# Refining a minibinder against an HD domain-containing protein

The target is an HD domain-containing protein from Amycolatopsis.

Target sequence: MAAPLFSPDEAELLVGAALLHDIGYSPELIDTGFHPIDGARYLRETGAPTRLVNLVAHHSCAYREAELRGLTGELAAFPAEVTPIRDALWWADMTTTPDGEMTTVDQRISEVQARYGPADLVTAFIRQAQGELVGAVERTEQHLQAAGIAHA

Starting binder: MSDRSIFEIIKEVVERFIDSDDGEFSEKVLDQMLPALIKIMERFNGSSSDDESSSSAKLLKEILEFMFENLPKHGKHANLKKRIAEILE

This is the structural model for those sequences.
């Protein structure tokens, strides 16, 4: 029998984080120009739960990109967590295309590198973050498999 | 500290940013937000657990119904709207 992967409260948190993680791309919310921070700032100002705010700020290994952008101080306002929920958020982000099709984390990383080119800051970020992103994806897929939840 | 519920925040964001006259913003945000959410929802619903009557699954379904009703009818969001409808059955 499959074991539940997350409690009801954790599932709500994961859904909220997945829905809201890229809200900082909104022109109305642009502040630093780095959407994980800009989205998290908005959510904090609206009274969102602290874990939701922090998961958005740190999605998809954001701390490595913040370092390259010189935004480590700004990101420090949002504590990171190292939890299965964080891993699941990164997994959901890194294994889908904007069209909602399945992809692998390796294909997603390659697609980002091709989009931005070899000299771009985003490509440098992805190269540095690759191991952590792959790790989060692998841990989540292992947990889904162990719980009896089929791959999509 | 007066934390709002996650569903209150989601509803506010969906109402504010999906229903905006700024089509550029709405399309970009939806393209970045929805695939990850739908994948999570499909994996939880697609597993078909004994928790079908759980309050968490019920609340998640209400969010998807709300989004389905408020998504633009035309353009690239039609595929995402169709996938949401399939999840809702």
């Amino acid at each position: 029998m499959a074991a539940p992967l997350f409690s009801p409260d954790e599932a709500e948190l994961l859904v909220g984080a997945a829905l809201l993680h890229d809200i900082g791309y909104s022109p109305e919310l642009i502040d630093t120009g780095f959407h994980p921070i800009d989205g998290a700032r908005y959510l904090r100002e609206t009274g969102a739960p602290t874990r939701l705010v922090n998961l958005v700020a740190h999605h998809s290994c954001a701390y490595r990109e913040a370092e390259l952008r010189g935004l480590t101080g700004e990101l420090a306002a949002f504590p990171a967590e190292v939890t299965p929920i964080r891993d699941a958020l990164w997994w959901a982000d890194m294994t889908t295309t904007p069209d909602g099709e399945m992809t692998t984390v390796d294909q997603r990383i390659s697609e980002v590198q091709a989009r931005y080119g070899p000299a771009d800051l985003v490509t440098a970020f992805i190269r540095q973050a690759q191991g952590e992103l792959v790790g989060a994806v692998e841990r989540t897929e292992q947990h889904l498999q162990a719980a009896g939840i089929a791959h999509a | 500290m007066s934390d709002r519920s996650i569903f209150e925040i989601i509803k506010e964001v969906v109402e504010r940013f999906i229903d905006s006259d700024d089509g550029e913003f709405s399309e970009k945000v939806l393209d970045q937000m929805l695939p990850a959410l739908i994948k999570i929802m499909e994996r939880f619903n697609g597993s078909s657990s004994d928790d079908e009557s759980s309050s968490s699954a019920k609340l998640l379904k209400e969010i998807l119904e709300f989004m389905f009703e408020n998504l633009p009818k035309h353009g690239k969001h039609a595929n995402l709207k169709k996938r949401i409808a399939e999840i809702l059955e």

All structures and binding effects described here are computed predictions, not laboratory measurements.

## Step 1

Problem: In binder helix 2, Lys39 hydrogen-bonds to target Thr95, Ile40 touches target Leu14 and Ala92, and Arg43 hydrogen-bonds to target Ala150. What do p.Lys39Leu, p.Ile40Val and p.Arg43Trp do?

Solution: They are predicted to be neutral, so the starting design remains the incumbent. Tryptophan reaches target Leu5, Phe6 and Leu144, perhaps offsetting the lost hydrogen bonds and Ala92 contact.

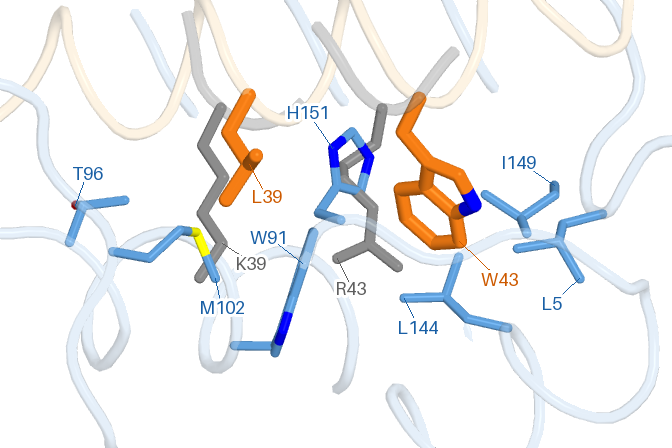
Mutations p.Arg43Trp and p.Lys39Leu near target Trp91, with old side chains gray, new ones orange and target residues blue. Dashes in these pictures mark polar contacts in a single prediction; the text goes by what most predictions agree on, which may be fewer bonds.

## Step 2

Problem: In binder helix 2, Phe25 rests on target Ser26 and Pro27, and Gln32 grazes target Asp22; loop residue Ser48 lacks steady contact. How do p.Phe25Ala, p.Gln32Arg and p.Ser48Tyr fare?

Solution: Predicted affinity rises sharply, giving a new incumbent. Arg32 forms a salt bridge with target Asp22 and lies against Tyr25. Alanine retains Pro27, and tyrosine reaches target Pro4. Charge pairing plausibly helps, though no mutation is isolated.

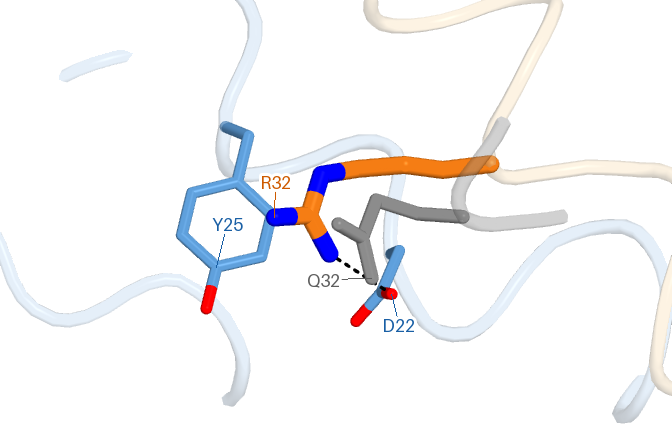
Mutation p.Gln32Arg beside target Asp22 and Tyr25.

## Step 3

Problem: Binder Leu37, in helix 2, contacts target Val15 and Leu19. What follows from p.Leu37Ala?

Solution: It is predicted to strengthen binding and is kept. Alanine retains only Leu19, but binder Phe44 gains target Trp91, and binder Ser55 hydrogen-bonds to target Pro8. A methyl group may let the helices settle better.

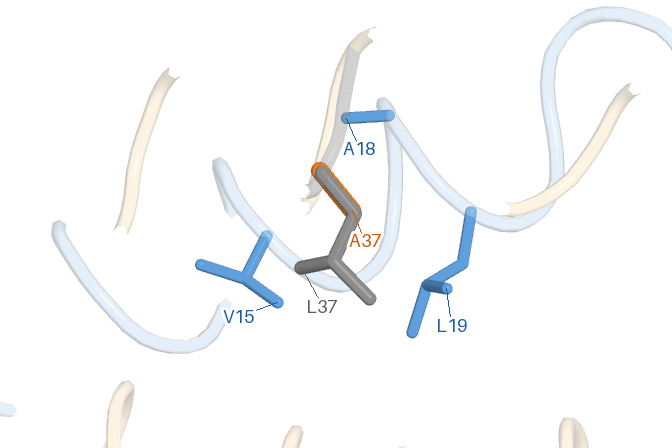
Mutation p.Leu37Ala near target Val15 and Leu19.

## Step 4

Problem: Binder Ser53 occupies a loop without lasting target contact. Does p.Ser53Phe matter?

Solution: Predicted affinity holds level, and the incumbent stays. Phenylalanine also finds no partner, which probably explains the result.

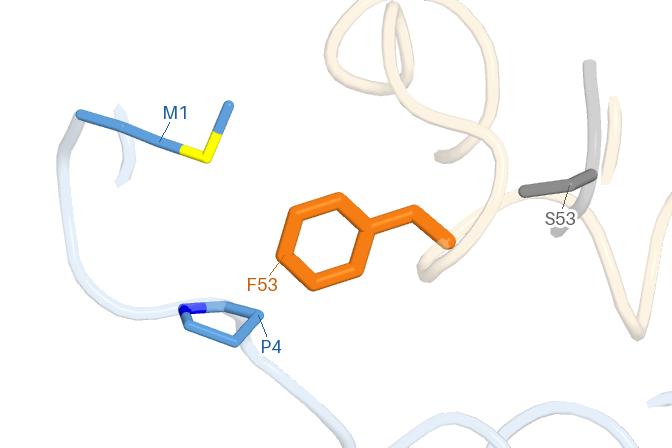
Mutation p.Ser53Phe with target Met1 and Pro4, the old binder overlaid on the new pose.

## Step 5

Problem: Besides bonding to target Thr95, binder Lys39 lies along target Trp91, Thr96 and Met102. What does p.Lys39Leu do alone?

Solution: It ranks about the same and is dropped. Leucine loses the hydrogen bonds but keeps those three neighbors, suggesting that hydrocarbon packing suffices.

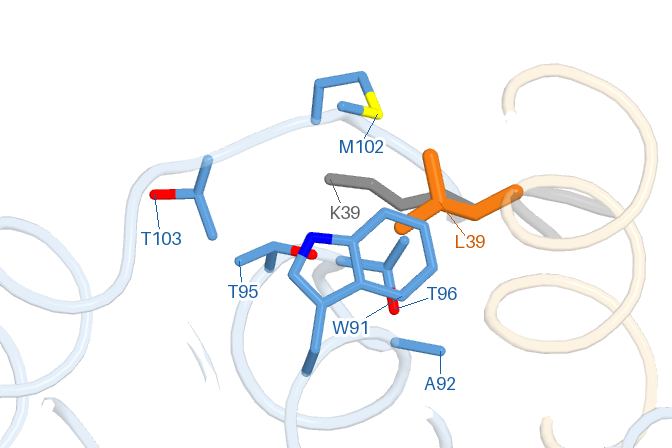
Mutation p.Lys39Leu among target Trp91, Thr95 and Met102.

## Step 6

Problem: Binder Glu12, in helix 1, skims target Tyr42 and Thr46. What comes of reversing its charge with p.Glu12Lys?

Solution: The predicted effect is neutral, so glutamate stays. Lysine touches Thr46 while binder Arg4 loses its hydrogen bond there, possibly an even trade.

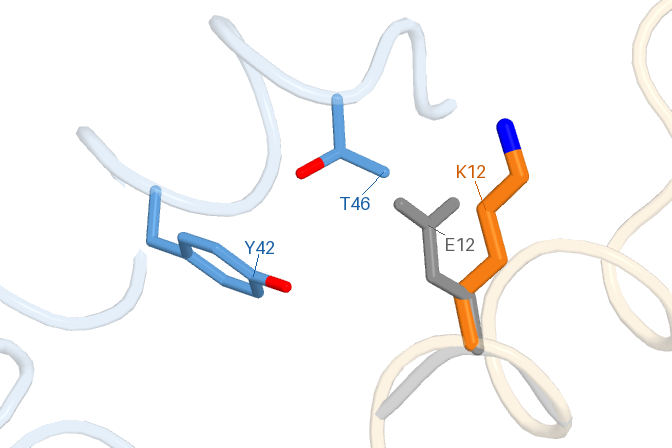
Mutation p.Glu12Lys beside target Tyr42 and Thr46.

## Step 7

Problem: Binder Arg16 (helix 1) and Arg43 form salt bridges with target Glu28 and Glu141, respectively; binder Ser56 (helix 3) touches target Ala11 and Val15. What about p.Arg16Met, p.Arg43Ala and p.Ser56Ala?

Solution: Predicted affinity scarcely moves, and none is kept. Both bridges vanish, but Met16 reaches target Leu29 and Ala43 reaches target Leu144, so nonpolar packing may compensate.

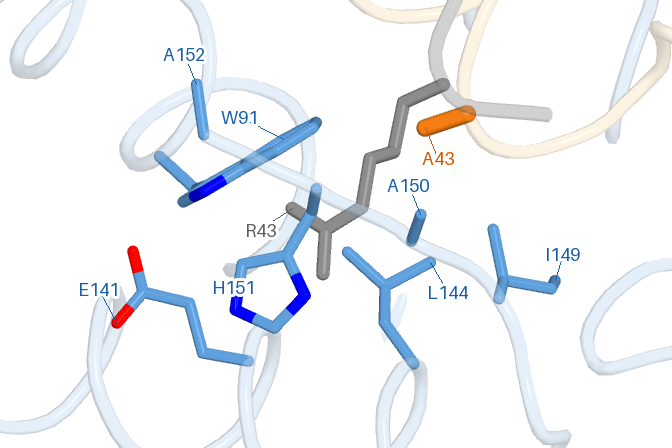
Mutation p.Arg43Ala near target Trp91, Glu141 and Leu144.

## Step 8

Problem: Binder loop residue Asp21 grazes target Glu28; in helix 2, Pro35 touches target Gly100 and Ala36 touches target Ala92. How do p.Asp21Ser, p.Pro35Val and p.Ala36Arg fare?

Solution: They are predicted to weaken binding and are discarded. Arginine pairs with target Asp93, but valine makes little contact and binder Ile40 loses target Leu14 and Ala92. Bulk at position 36 may displace the helix.

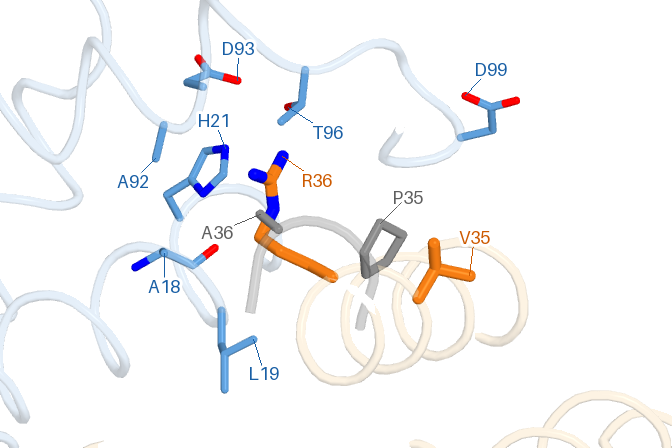
Mutations p.Ala36Arg and p.Pro35Val near target Ala92 and Asp93, the old binder overlaid on the new pose.

## Step 9

Problem: Binder Phe17 (helix 1) covers target Ile23, Ser26 and Leu29. Binder Val29 (helix 2) touches target Ile23, Tyr25 and Ser26, and binder Arg32 pairs with target Asp22. What do p.Phe17Thr, p.Val29Leu and p.Arg32Phe do?

Solution: The design ranks lower, so the incumbent stays. On the binder, Thr17 loses steady contact, Leu29 leaves target Tyr25, and Phe32 cannot form the salt bridge. Lost packing and charge pairing may both contribute.

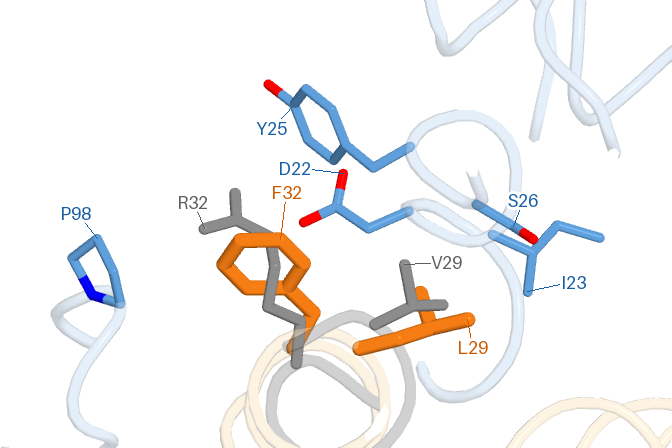
Mutations p.Arg32Phe and p.Val29Leu near target Asp22 and Tyr25.

## Step 10

Problem: Binder Arg16 pairs with target Glu28; in helix 3, Leu59 touches target Val15 and Ile63 brushes target Leu19. What follows from p.Arg16Leu, p.Leu59Ile and p.Ile63Gln?

Solution: Predicted affinity falls steeply, and all are dropped. The bridge disappears, Ile59 shifts to target Glu12, and binder Ser55 and Ser56 lose contacts. Since step 7 tolerates losing that bridge, a disturbed helix 3 seems the likelier cause.

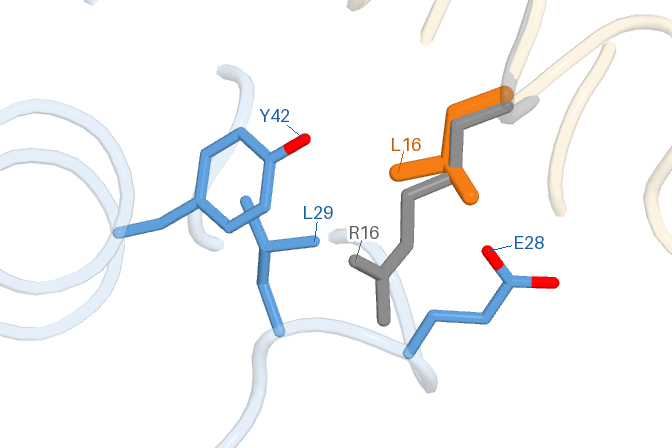
Mutation p.Arg16Leu beside target Glu28 and Tyr42.

## Step 11

Problem: Binder Ser55, in helix 3, hydrogen-bonds to the backbone of target Pro8. What does p.Ser55Ala do?

Solution: It is predicted to be neutral and is not adopted. Alanine still touches Pro8, so the hydrogen bond appears dispensable.

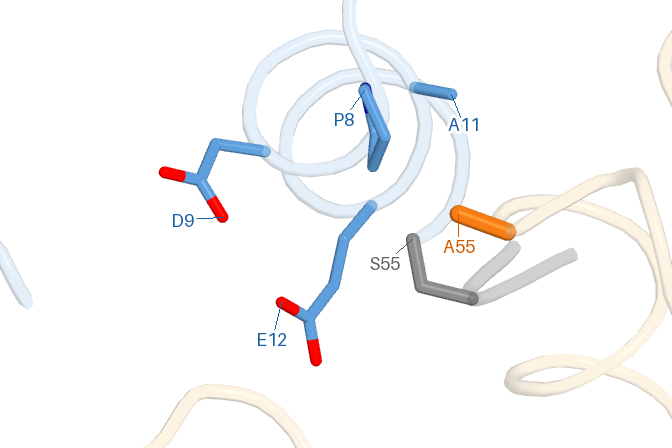
Mutation p.Ser55Ala beside target Pro8.

## Step 12

Problem: Binder Lys39 hydrogen-bonds to both the backbone and side chain of target Thr95. How does p.Lys39Arg compare?

Solution: It ranks level, so lysine stays. Arginine keeps the side-chain bond and packing against target Trp91, Thr96 and Met102, again suggesting that the hydrocarbon portion matters most.

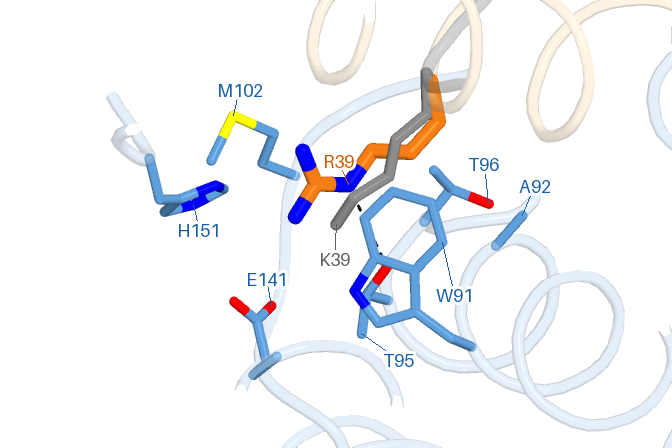
Mutation p.Lys39Arg among target Trp91, Thr95 and Met102.

## Step 13

Problem: Binder Asp31 (helix 2) has no stable target partner, Ala36 touches target Ala92, and Ser56 meets target Ala11 and Val15. What about p.Asp31Thr, p.Ala36Ser and p.Ser56Ala?

Solution: Together they are predicted to be beneficial and enter the incumbent. Ser36 hydrogen-bonds to target Thr96 and the Ala92 backbone; Thr31 remains unengaged, and Ala56 retains target Ala11. A small hydroxyl-bearing side chain may suit position 36, though its contribution is not isolated.

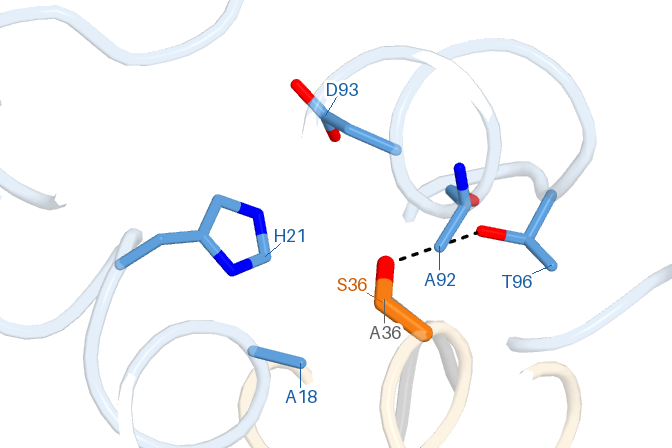
Mutation p.Ala36Ser near target Ala92 and Thr96.

## Step 14

Problem: Binder Arg16 contacts target Glu28 and Tyr42, while binder Asn70 (helix 3) and Pro72 (a loop) lack steady target contacts. What do p.Arg16Met, p.Asn70Gln and p.Pro72Glu do?

Solution: Predicted affinity is essentially unchanged, and the incumbent stands. Methionine lies against target Leu29 and Tyr42, perhaps making up for the lost salt bridge.

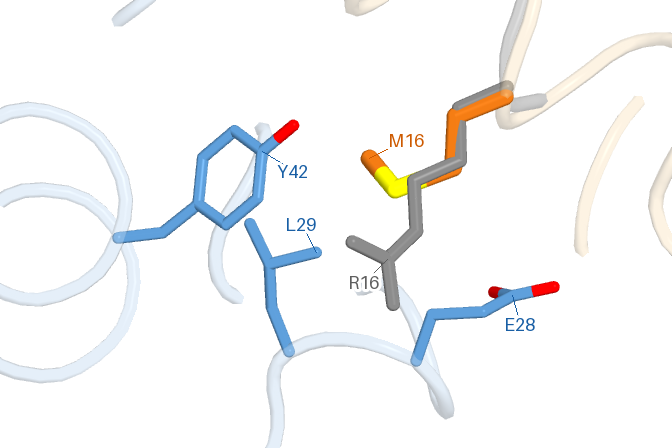
Mutation p.Arg16Met near target Glu28, Leu29 and Tyr42.

## Step 15

Problem: Binder Pro35 rests on target Thr96 and Gly100; Lys82 and Ile87, in binder helix 4, have no regular target partners. How do p.Pro35Gly, p.Lys82Ala and p.Ile87Ala fare?

Solution: They are predicted to be deleterious and are rejected. Glycine only skims the target, although binder Arg32 gains a bridge to target Asp93. Lost proline packing and rigidity may be responsible, or helix 4 may support the fold less well.

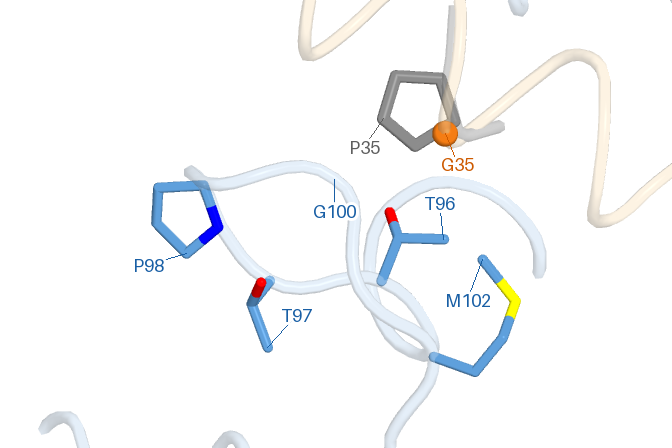
Mutation p.Pro35Gly beside target Thr96 and Gly100.

## Step 16

Problem: Binder Val29 now touches target Tyr25 and Ser26. What does p.Val29Leu do alone?

Solution: The design ranks about the same, and valine stays. Leucine keeps both contacts, suggesting that the other mutations account for the decline in step 9.

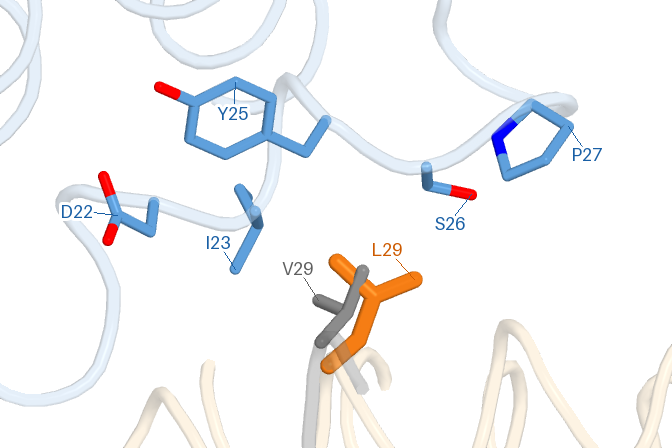
Mutation p.Val29Leu beside target Tyr25 and Ser26.

## Step 17

Problem: Binder Phe17 covers target Ile23, Ser26 and Leu29, binder Ala37 touches target Leu19, and binder Ser55 bonds to target Pro8. What follows from p.Phe17Tyr, p.Ala37Gly and p.Ser55Asp?

Solution: They are predicted to weaken binding greatly and are discarded. Tyrosine hydrogen-bonds to Ser26 but loses both nonpolar partners, glycine hardly reaches Leu19, and aspartate disengages. Lost hydrophobic packing and a helix loosened by glycine are plausible causes.

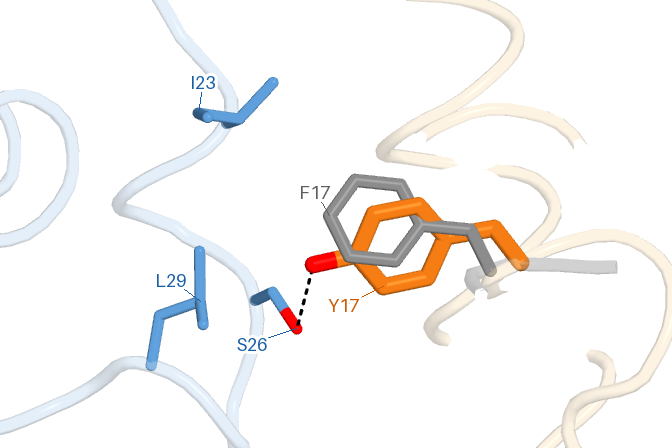
Mutation p.Phe17Tyr near target Ile23, Ser26 and Leu29.

## Step 18

Problem: Binder Arg16 pairs with target Glu28, Ser55 bonds to target Pro8, and Arg83 (helix 4) brushes target Asp99. What about p.Arg16Met, p.Ser55Ala and p.Arg83Glu?

Solution: The set is predicted to be neutral and is not kept. Methionine touches target Glu28, Leu29 and Tyr42, alanine meets target Glu12, and glutamate finds no partner. Packing may again offset lost polar bonds.

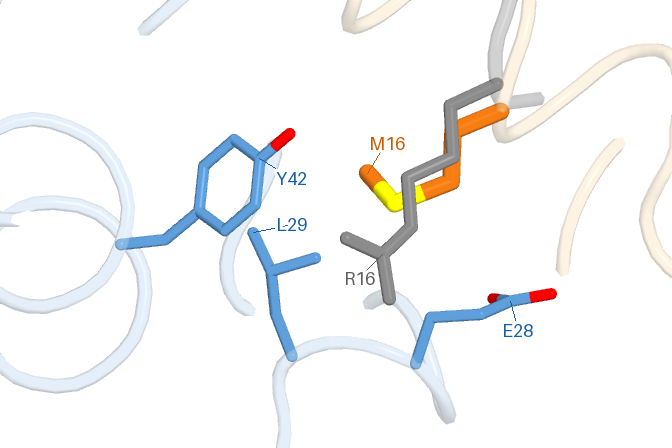
Mutation p.Arg16Met among target Glu28, Leu29 and Tyr42.

## What the predictions favor

The best design comes from step 13 and ranks far higher than the start. It carries p.Phe25Ala, p.Asp31Thr, p.Gln32Arg, p.Ala36Ser, p.Leu37Ala, p.Ser48Tyr and p.Ser56Ala.

Final binder: MSDRSIFEIIKEVVERFIDSDDGEASEKVLTRMLPSAIKIMERFNGSYSDDESSSAAKLLKEILEFMFENLPKHGKHANLKKRIAEILE

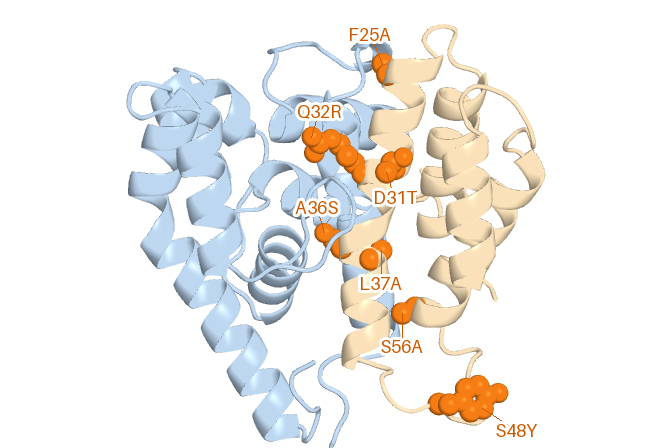
The final complex, with the target pale blue, the binder pale orange and mutated side chains as orange spheres.

The predictions favor a nonpolar face built mainly from binder helices 1 and 2. Binder Ile6, Ile10, Val13, Met33, Ile40 and Phe44 cover a surface including target Leu13, Leu14, Leu19, Leu20 and Trp91. At binder position 37, alanine is preferred to leucine, the only gain traced to a single mutation.

Combined mutations suggest keeping binder Phe17 against target Ile23 and Leu29, Arg32 opposite target Asp22, Pro35 against target Gly100, and a small residue such as serine at 36. Binder position 39 accepts lysine, arginine or leucine, 16 accepts arginine or methionine, and 29 accepts valine or leucine.

The lower-ranking combinations argue against glycine at 35 or 37, bulk at 36, polar replacements at 17 or 63, and removing the charge at 32. In these models, a new polar bond does not appear to repay the loss of neighboring hydrophobic packing.